The binder covers a mostly β-strand surface of UPF0235 protein A3E88_03555, from Legionellales bacterium RIFCSPHIGHO2_12_FULL_35_11, where aromatic and basic side chains lie beside short loops. The binder is a nanobody, numbered sequentially along its chain. All structures and outcomes here are computed predictions, unverified by experiment.

Target sequence: MKSDLQLKIYLQPGAKKSEIVGKHGECVKIKVQSQPVDGKANEALINFLSEKFSIAKSSISITAGLKSRFKTICIKNCDEQCGIQIQKILNGEL

Starting nanobody, the first running best: EVQLAESGGGLVEPGGSLRLSCAASGRISSILSMGWGRQAPGKQRELVATIFDDGDTYYVDSVKGRFTISRDNAKNTVYLQMNSLKPEDTAVYYCNADLLDSSGRFVESWGQGTQVTVSS

The two are predicted to dock like this:
């Protein structure tokens, strides 16, 4: 069985393009191309992570910080290969 | 502990200008963003302007072209220059910051607010 992966994110909306900026303390800073309203920014984040990590949107949820730039993301059913790939992407290795 | 100290509010006629400032102090490792929200009586607080650590800025549509946010990183201070003020800008203006404290933990902080009143 696959396990769940949790990520702590600092989200900056309103960017010209979505990108992973890098580690900032205990979080990864991510910029998203969206209007800076909670629902649109959250949707843009989920869409970006789905595309970037090559995983289904239904596997991604925001478990804390729906109305905050500091967010906790849960990625469900992440096998060992998925976890390795995500970690490489977060570290800028892919 | 982190503290935000606002100043610069007051009473001004329509068309006038005010400059708000906010200094962040305390156990701060780094600042991810500083900005301003406002709350008029009977309304929800709205974000007005934000400046991020990379220099990007955000403004709510109602103040674009009239308000300018800037910062002094050496003093951990953010400024809001408010020009062409309208009665609709009347509110308590709150400084906010997203930051890392000296222990590396994320903190979202808000000031106590400064009153801006635009009235003839």
């Amino acid at each position: 069985m696959k396990s769940d992966l949790q990520l702590k994110i600092y989200l900056q909306p309103g960017a010209k393009k979505s990108e992973i900026v890098g580690k900032h303390g205990e979080c990864v800073k991510i910029k998203v191309q969206s209007q800076p309203v909670d629902g649109k920014a959250n949707e843009a984040l989920i869409n970006f992570l789905s595309e970037k990590f090559s995983i289904a949107k239904s596997s991604i949820s925001i478990t804390a910080g729906l109305k905050s730039r500091f967010k906790t993301i849960c990625i469900k059913n992440c096998d060992e290969q998925c976890g390795i790939q995500i970690q490489k992407i977060l570290n800028g290795e892919l | 502990e982190v503290q935000l100290a606002e100043s610069g509010g007051g009473l001004v006629e329509p068309g006038g200008s005010l400059r708000l400032s906010c200094a962040a102090s305390g156990r701060i490792s780094s600042i991810l963003s500083m900005g301003w929200g406002r709350q008029a009586p009977g309304k929800q607080r709205e974000l007005v302007a934000t400046i991020f650590d990379d220099g990007d800025t955000y403004y709510v549509d109602s103040v674009k072209g009239r308000f300018t946010i800037s910062r002094d990183n050496a003093k951990n201070t953010v400024y809001l220059q408010m020009n062409s003020l309208k009665p609709e800008d009347t509110a308590v203006y709150y400084c906010n910051a997203d930051l890392l404290d000296s222990s590396g933990r994320f903190v979202e902080s808000w000031g106590q607010g400064t009153q801006v009143t635009v009235s003839s």

## Candidate 1

I'm tempted to drop S30R+L32F from the panel. Would that mean missing a better binder?

Yes, it is predicted to bind better and becomes the running best. In CDR1, S30 has no steady contact, whereas arginine packs against and hydrogen-bonds to target H24. F32 keeps leucine's contacts with target Y10, H24 and F70 and adds C27 and K29. Either gain may outweigh the lost salt bridge between binder D56 and target K31.

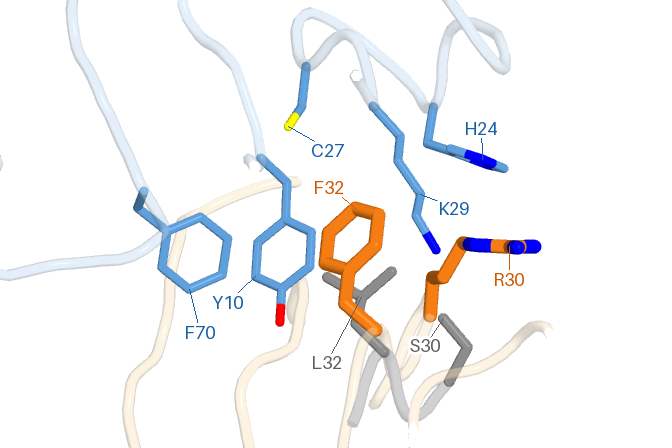
S30R and L32F near target Y10, H24 and F70, with old side chains gray, new ones orange and target residues blue. Here and below, any dashes link polar atoms that lie close in one sampled model; a bond that most other predictions lack is treated as absent in the text.

## Candidate 2

Up, down or flat: how does D56N+D98Y affect binding?

Sharply down, the prediction says, with no reliable pose. In the running best, D56 in CDR2 hydrogen-bonds to target Q12, while D98 in CDR3 bonds to target Y10 and forms a salt bridge with R69. A bulky, uncharged tyrosine may not fit there, though neither substitution is tested alone.

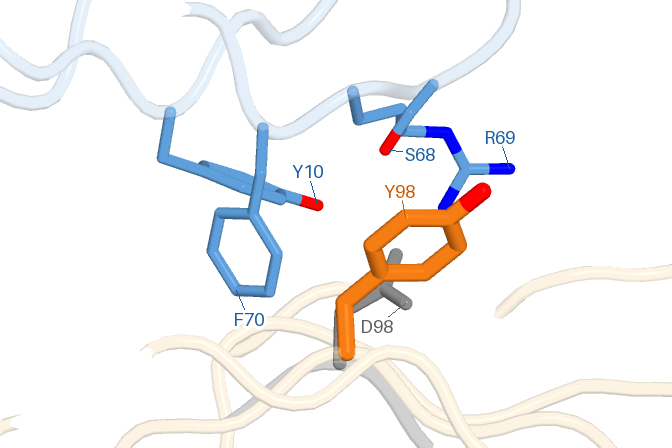
D98Y near target Y10, R69 and F70.

## Candidate 3

Is F32L+L100F+F106P a weaker or stronger partner for the target?

Stronger, by prediction, and it becomes the running best. F100 extends leucine's packing on target H24 and C27 to G25 and F70. The restored L32 and new P106 both give up C27, and P106 retains only F70. One well-placed ring may serve this patch better than the previous pair. Binder D56 also regains target K31.

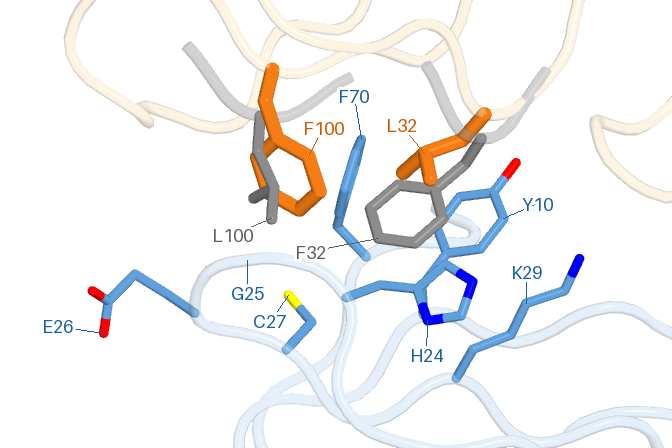
F32L and L100F near target H24, G25, C27 and F70.

## Candidate 4

Could R30K+F100H+P106G weaken the interaction?

Yes, it is expected to. K30 still rests on target H24. H100 gains a hydrogen bond to that residue's backbone but leaves target C27 and F70, while G106 and binder E108 also stop packing on F70. The new bond probably cannot repay the lost nonpolar contact.

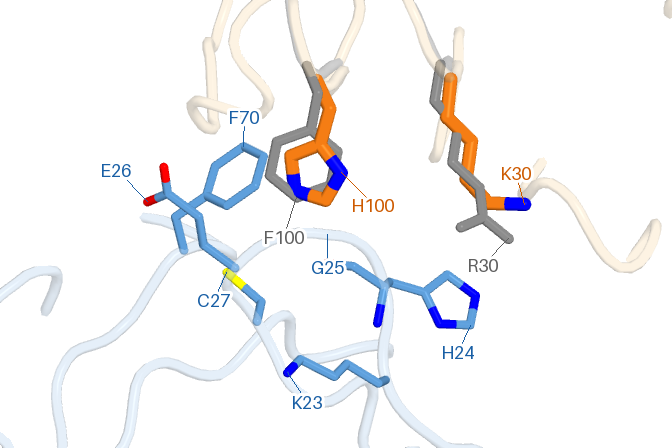
F100H and R30K near target H24, C27 and F70.

## Candidate 5

Could you tell me whether L32Q+D98N+E108D tends to improve or spoil binding?

Neither, in the prediction, so the running best stays. N98 loses the salt bridge but hydrogen-bonds to target Y10 and R69, suggesting that a similarly shaped amide can stand in. Q32 trades packing on target F70 for a bond to H24, and D108 loses the bond to target S68. New CDR3 contacts with target E26 may compensate.

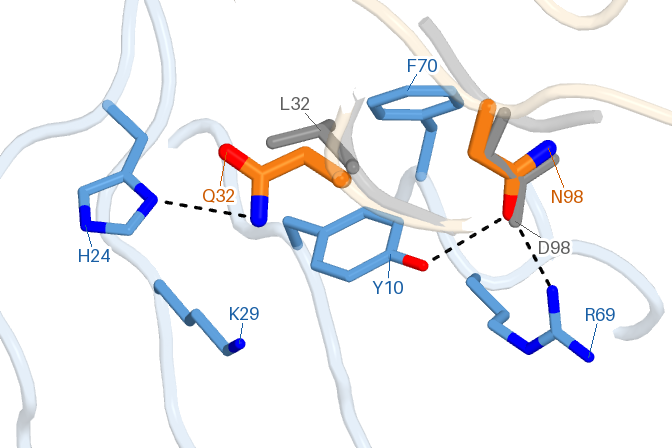
D98N and L32Q near target Y10, H24 and R69.

## Candidate 6

Would dropping D54S+G104N mean missing a better binder?

No, predicted binding falls steeply. In CDR2, serine cannot replace the salt bridge from D54 to target K31. G104 only grazes target E26, and asparagine finds no steady partner. Binder L32 also slips off target H24, so the cost may extend beyond the lost charge.

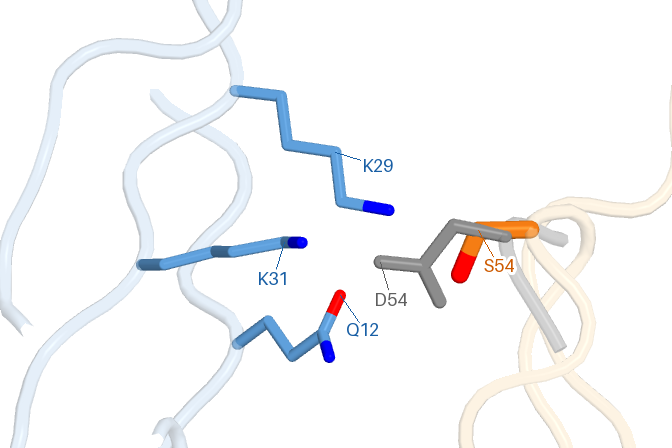
D54S near target Q12, K29 and K31.

## Candidate 7

Does T50R+F100M send binding up, down or leave it flat?

Predicted binding is about flat, and the running best stays. T50 hydrogen-bonds to target R69, whereas R50 packs against it, bringing like charges together. R69 exchanges its bond with binder S33 for one with binder N96, perhaps softening the cost. M100 leaves target F70 but still covers H24, G25 and C27.

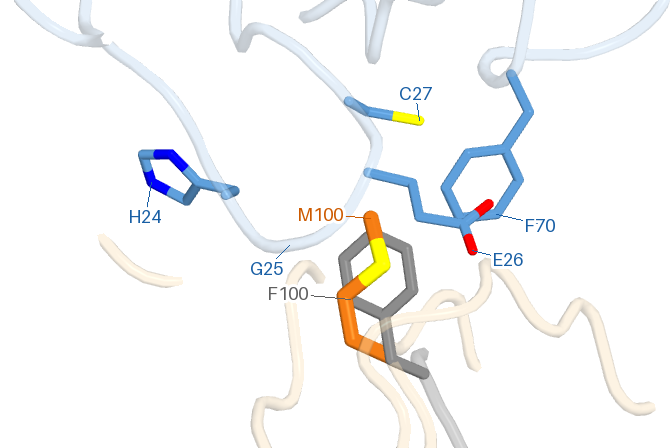
F100M near target H24, G25, C27 and F70.

## Candidate 8

Does S33D+F100L make a weaker or stronger partner?

Weaker, according to the model. D33 turns serine's hydrogen bond with target R69 into a salt bridge, but binder D98 loses its bond to target Y10, and binder D56 its bridge to K31. L100 keeps only target H24, perhaps lacking the reach of phenylalanine or methionine.

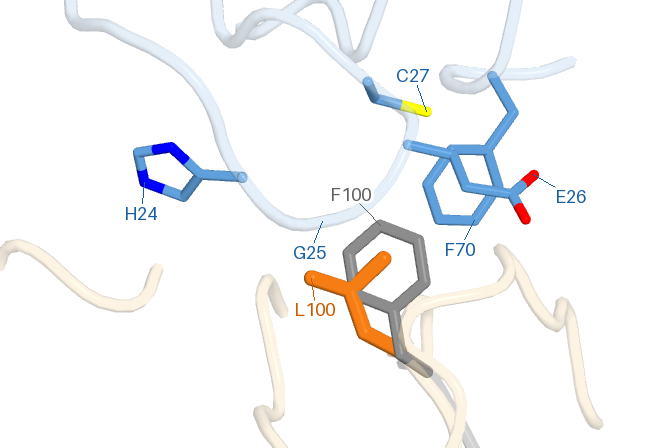
F100L near target H24, G25, C27 and F70.

## Candidate 9

Might R30Y+Y58I weaken the interaction?

Unlikely: it is predicted to strengthen it, and becomes the running best. Y30 packs on target H24, as arginine does. In CDR2, I58 reaches target P13 as well as the P36 that tyrosine touches, and binder T50 gains packing on target R69. A branched hydrocarbon plausibly suits the proline rings, although position 30 may contribute.

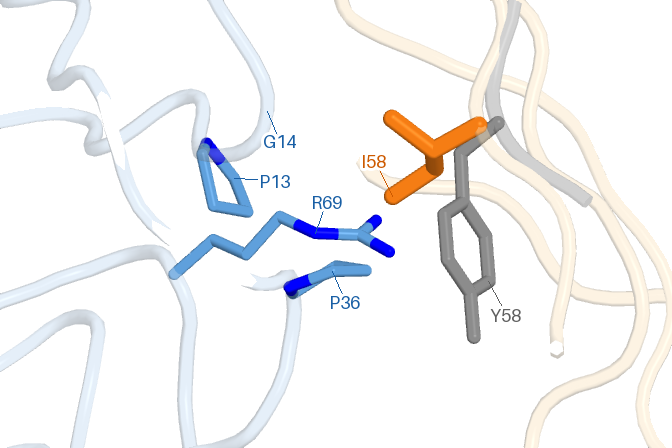
Y58I near target P13 and P36.

## Candidate 10

Does F52L+D56I+P106L tend to improve or spoil binding?

It spoils predicted binding badly, leaving no trustworthy pose. The substitutions remove the F52 ring from target Y10, Q12 and R69, the D56 carboxylate from Q12 and K31, and the proline from F70. Isoleucine cannot make aspartate's polar bonds, but the blame cannot be apportioned.

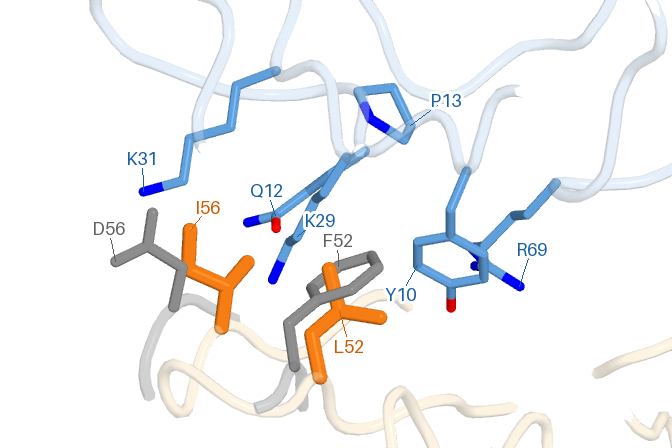
F52L and D56I near target Y10, Q12, K31 and R69.

## Candidate 11

If I drop I58N+D98M, do I miss a better binder?

No, it is predicted to bind far worse. M98 packs on target Y10, R69 and F70 without aspartate's hydrogen bond or salt bridge, and binder T50 loses R69 too. N58 keeps target P36 but not P13. Packing alone seems insufficient at position 98.

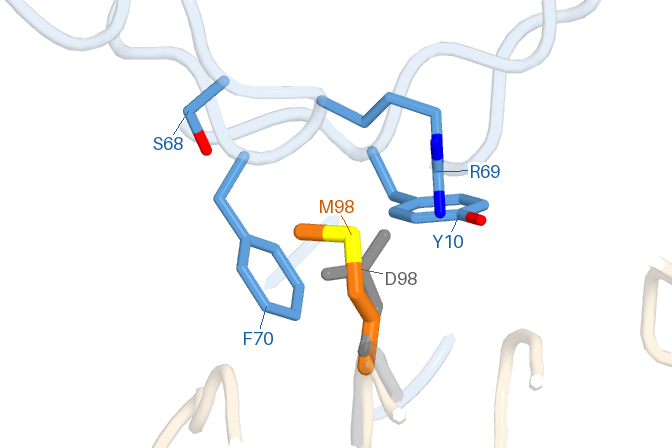
D98M near target Y10, R69 and F70.

## Candidate 12

Up, down or flat for F52V+L99F?

Far down, as modelled. V52 keeps target Q12 but loses Y10 and R69, probably because it lacks phenylalanine's broad face. Position 99 only brushes target F70 with either side chain. Binder D56 also loses its bond to target Q12, and binder F100 leaves F70.

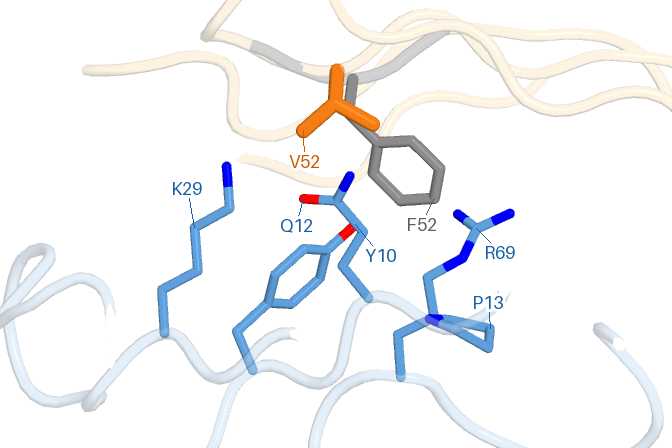
F52V near target Y10, Q12 and R69.

## Candidate 13

Is D54S+G104K the weaker or stronger partner?

Weaker, the model suggests. Serine again forfeits the salt bridge to target K31, and K104 trades glycine's faint touch on target E26 for no steady contact. Both D54S candidates decline, which points to the acid, though both also replace a glycine that may shape CDR3.

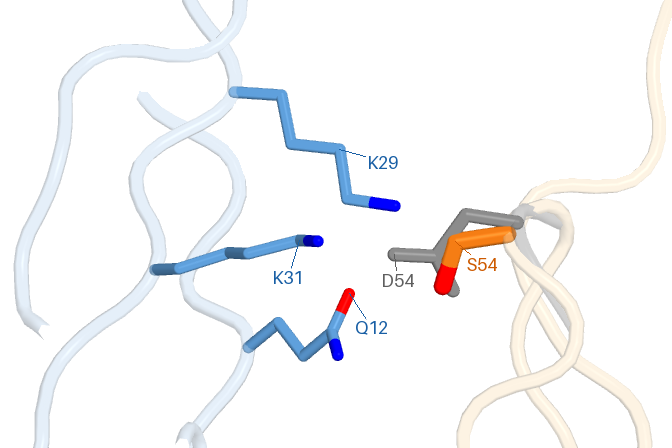
D54S beside target Q12, K29 and K31.

## Candidate 14

Could S33G+I58S loosen the interaction?

Yes, that is the prediction. Glycine lacks the hydroxyl with which S33 bonds to target Y10 and R69, and S58 only skims the target prolines that isoleucine packs against. A new bond from binder D61 to target Q35 apparently does not compensate.

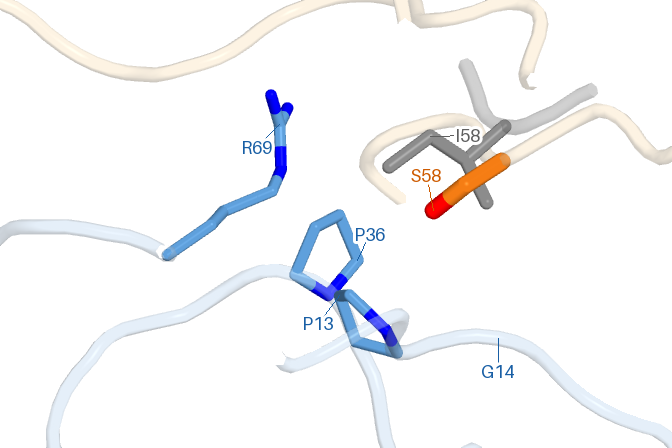
I58S near target P13, G14 and P36.

## Candidate 15

Would you say D53H+I58L improves or spoils binding?

It spoils it, in the prediction. Histidine gives up the salt bridge from D53 to target K29 and finds no lasting contact. L58 keeps target P36 but loses P13, suggesting that shape matters as well as hydrophobicity.

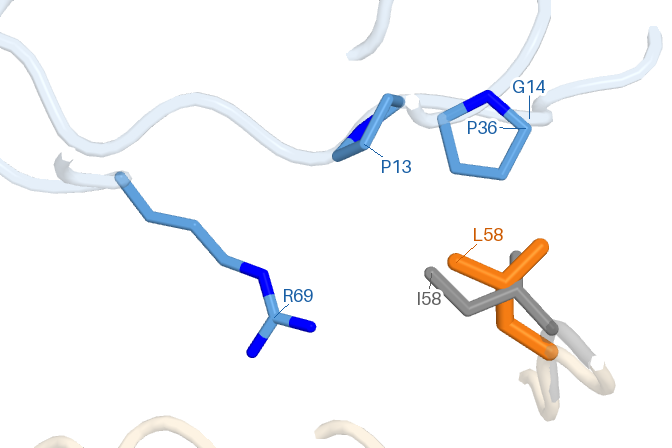
I58L near target P13 and P36.

## Candidate 16

I'm tempted to leave out Y30K+E108R. Would I miss a better binder?

No, binding is predicted to decline. K30 packs on target H24, like tyrosine, and R108 loses only glutamate's faint contacts with target S68 and F70. The contacts explain little, though added positive charge may suit this basic surface poorly.

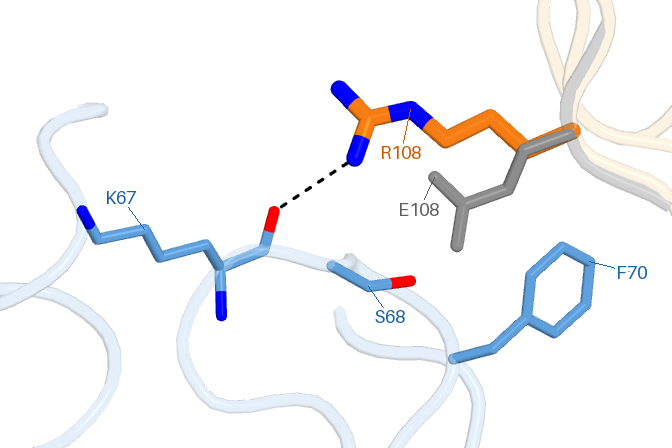
E108R near target K67, S68 and F70.

## Candidate 17

Does binding go up, down or stay flat with T50P+D98S?

Steeply down, by prediction. P50 loses threonine's hydrogen bond and packing with target R69. S98 still lies against target Y10 and F70, but without the bond to Y10 or the bridge to R69. Losing these polar partners probably explains the fall.

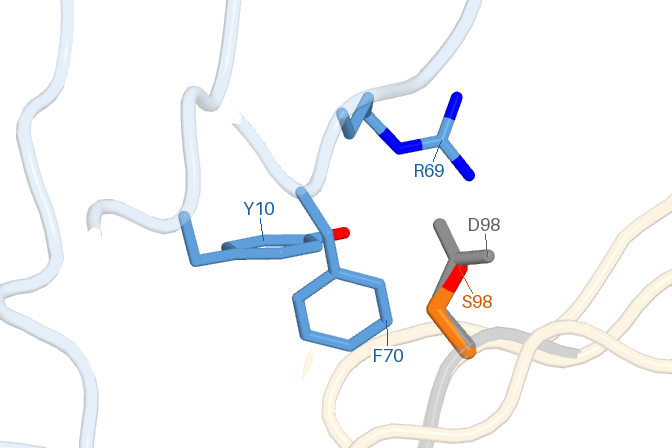
D98S near target Y10, R69 and F70.

## What this target wants

Candidate 9 is best overall, carrying S30Y+Y58I+L100F+F106P relative to the start. It is predicted to bind far better, with a confidently modelled interface.

Final sequence: EVQLAESGGGLVEPGGSLRLSCAASGRISYILSMGWGRQAPGKQRELVATIFDDGDTIYVDSVKGRFTISRDNAKNTVYLQMNSLKPEDTAVYYCNADLFDSSGRPVESWGQGTQVTVSS

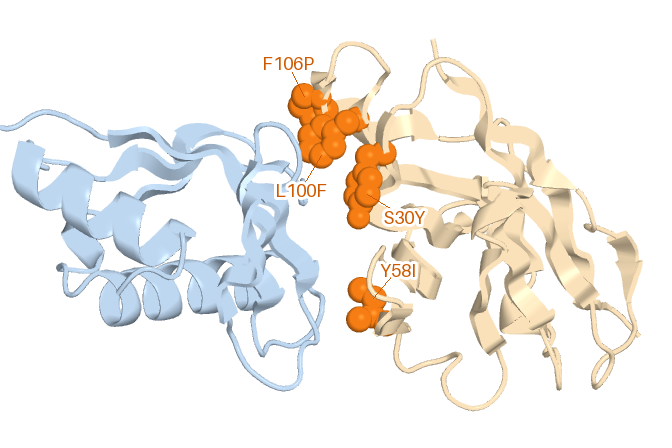
The final complex, with the target pale blue, the binder pale orange and side chains that differ from the start as orange spheres.

Because substitutions come in groups, the lessons for single positions are inferences. The predictions favor a polar core around target Y10 and R69, supplied by binder S33, T50 and D98, with the F52 ring alongside. Asparagine seems tolerable at 98, whereas tyrosine, methionine and serine all accompany large declines. Facing target K29 and K31, the predictions favor acids at binder 53, 54 and 56.

Around that core, they favor fitted packing: binder I58 on target P13 and P36, Y30 on H24, L32 on Y10, H24 and F70, P106 on F70, and F100 spanning H24 to F70, with methionine a possible alternative at 100. They argue against shrinking position 52, stripping the CDR2 acids, or giving up close packing for an extra polar bond at the edge.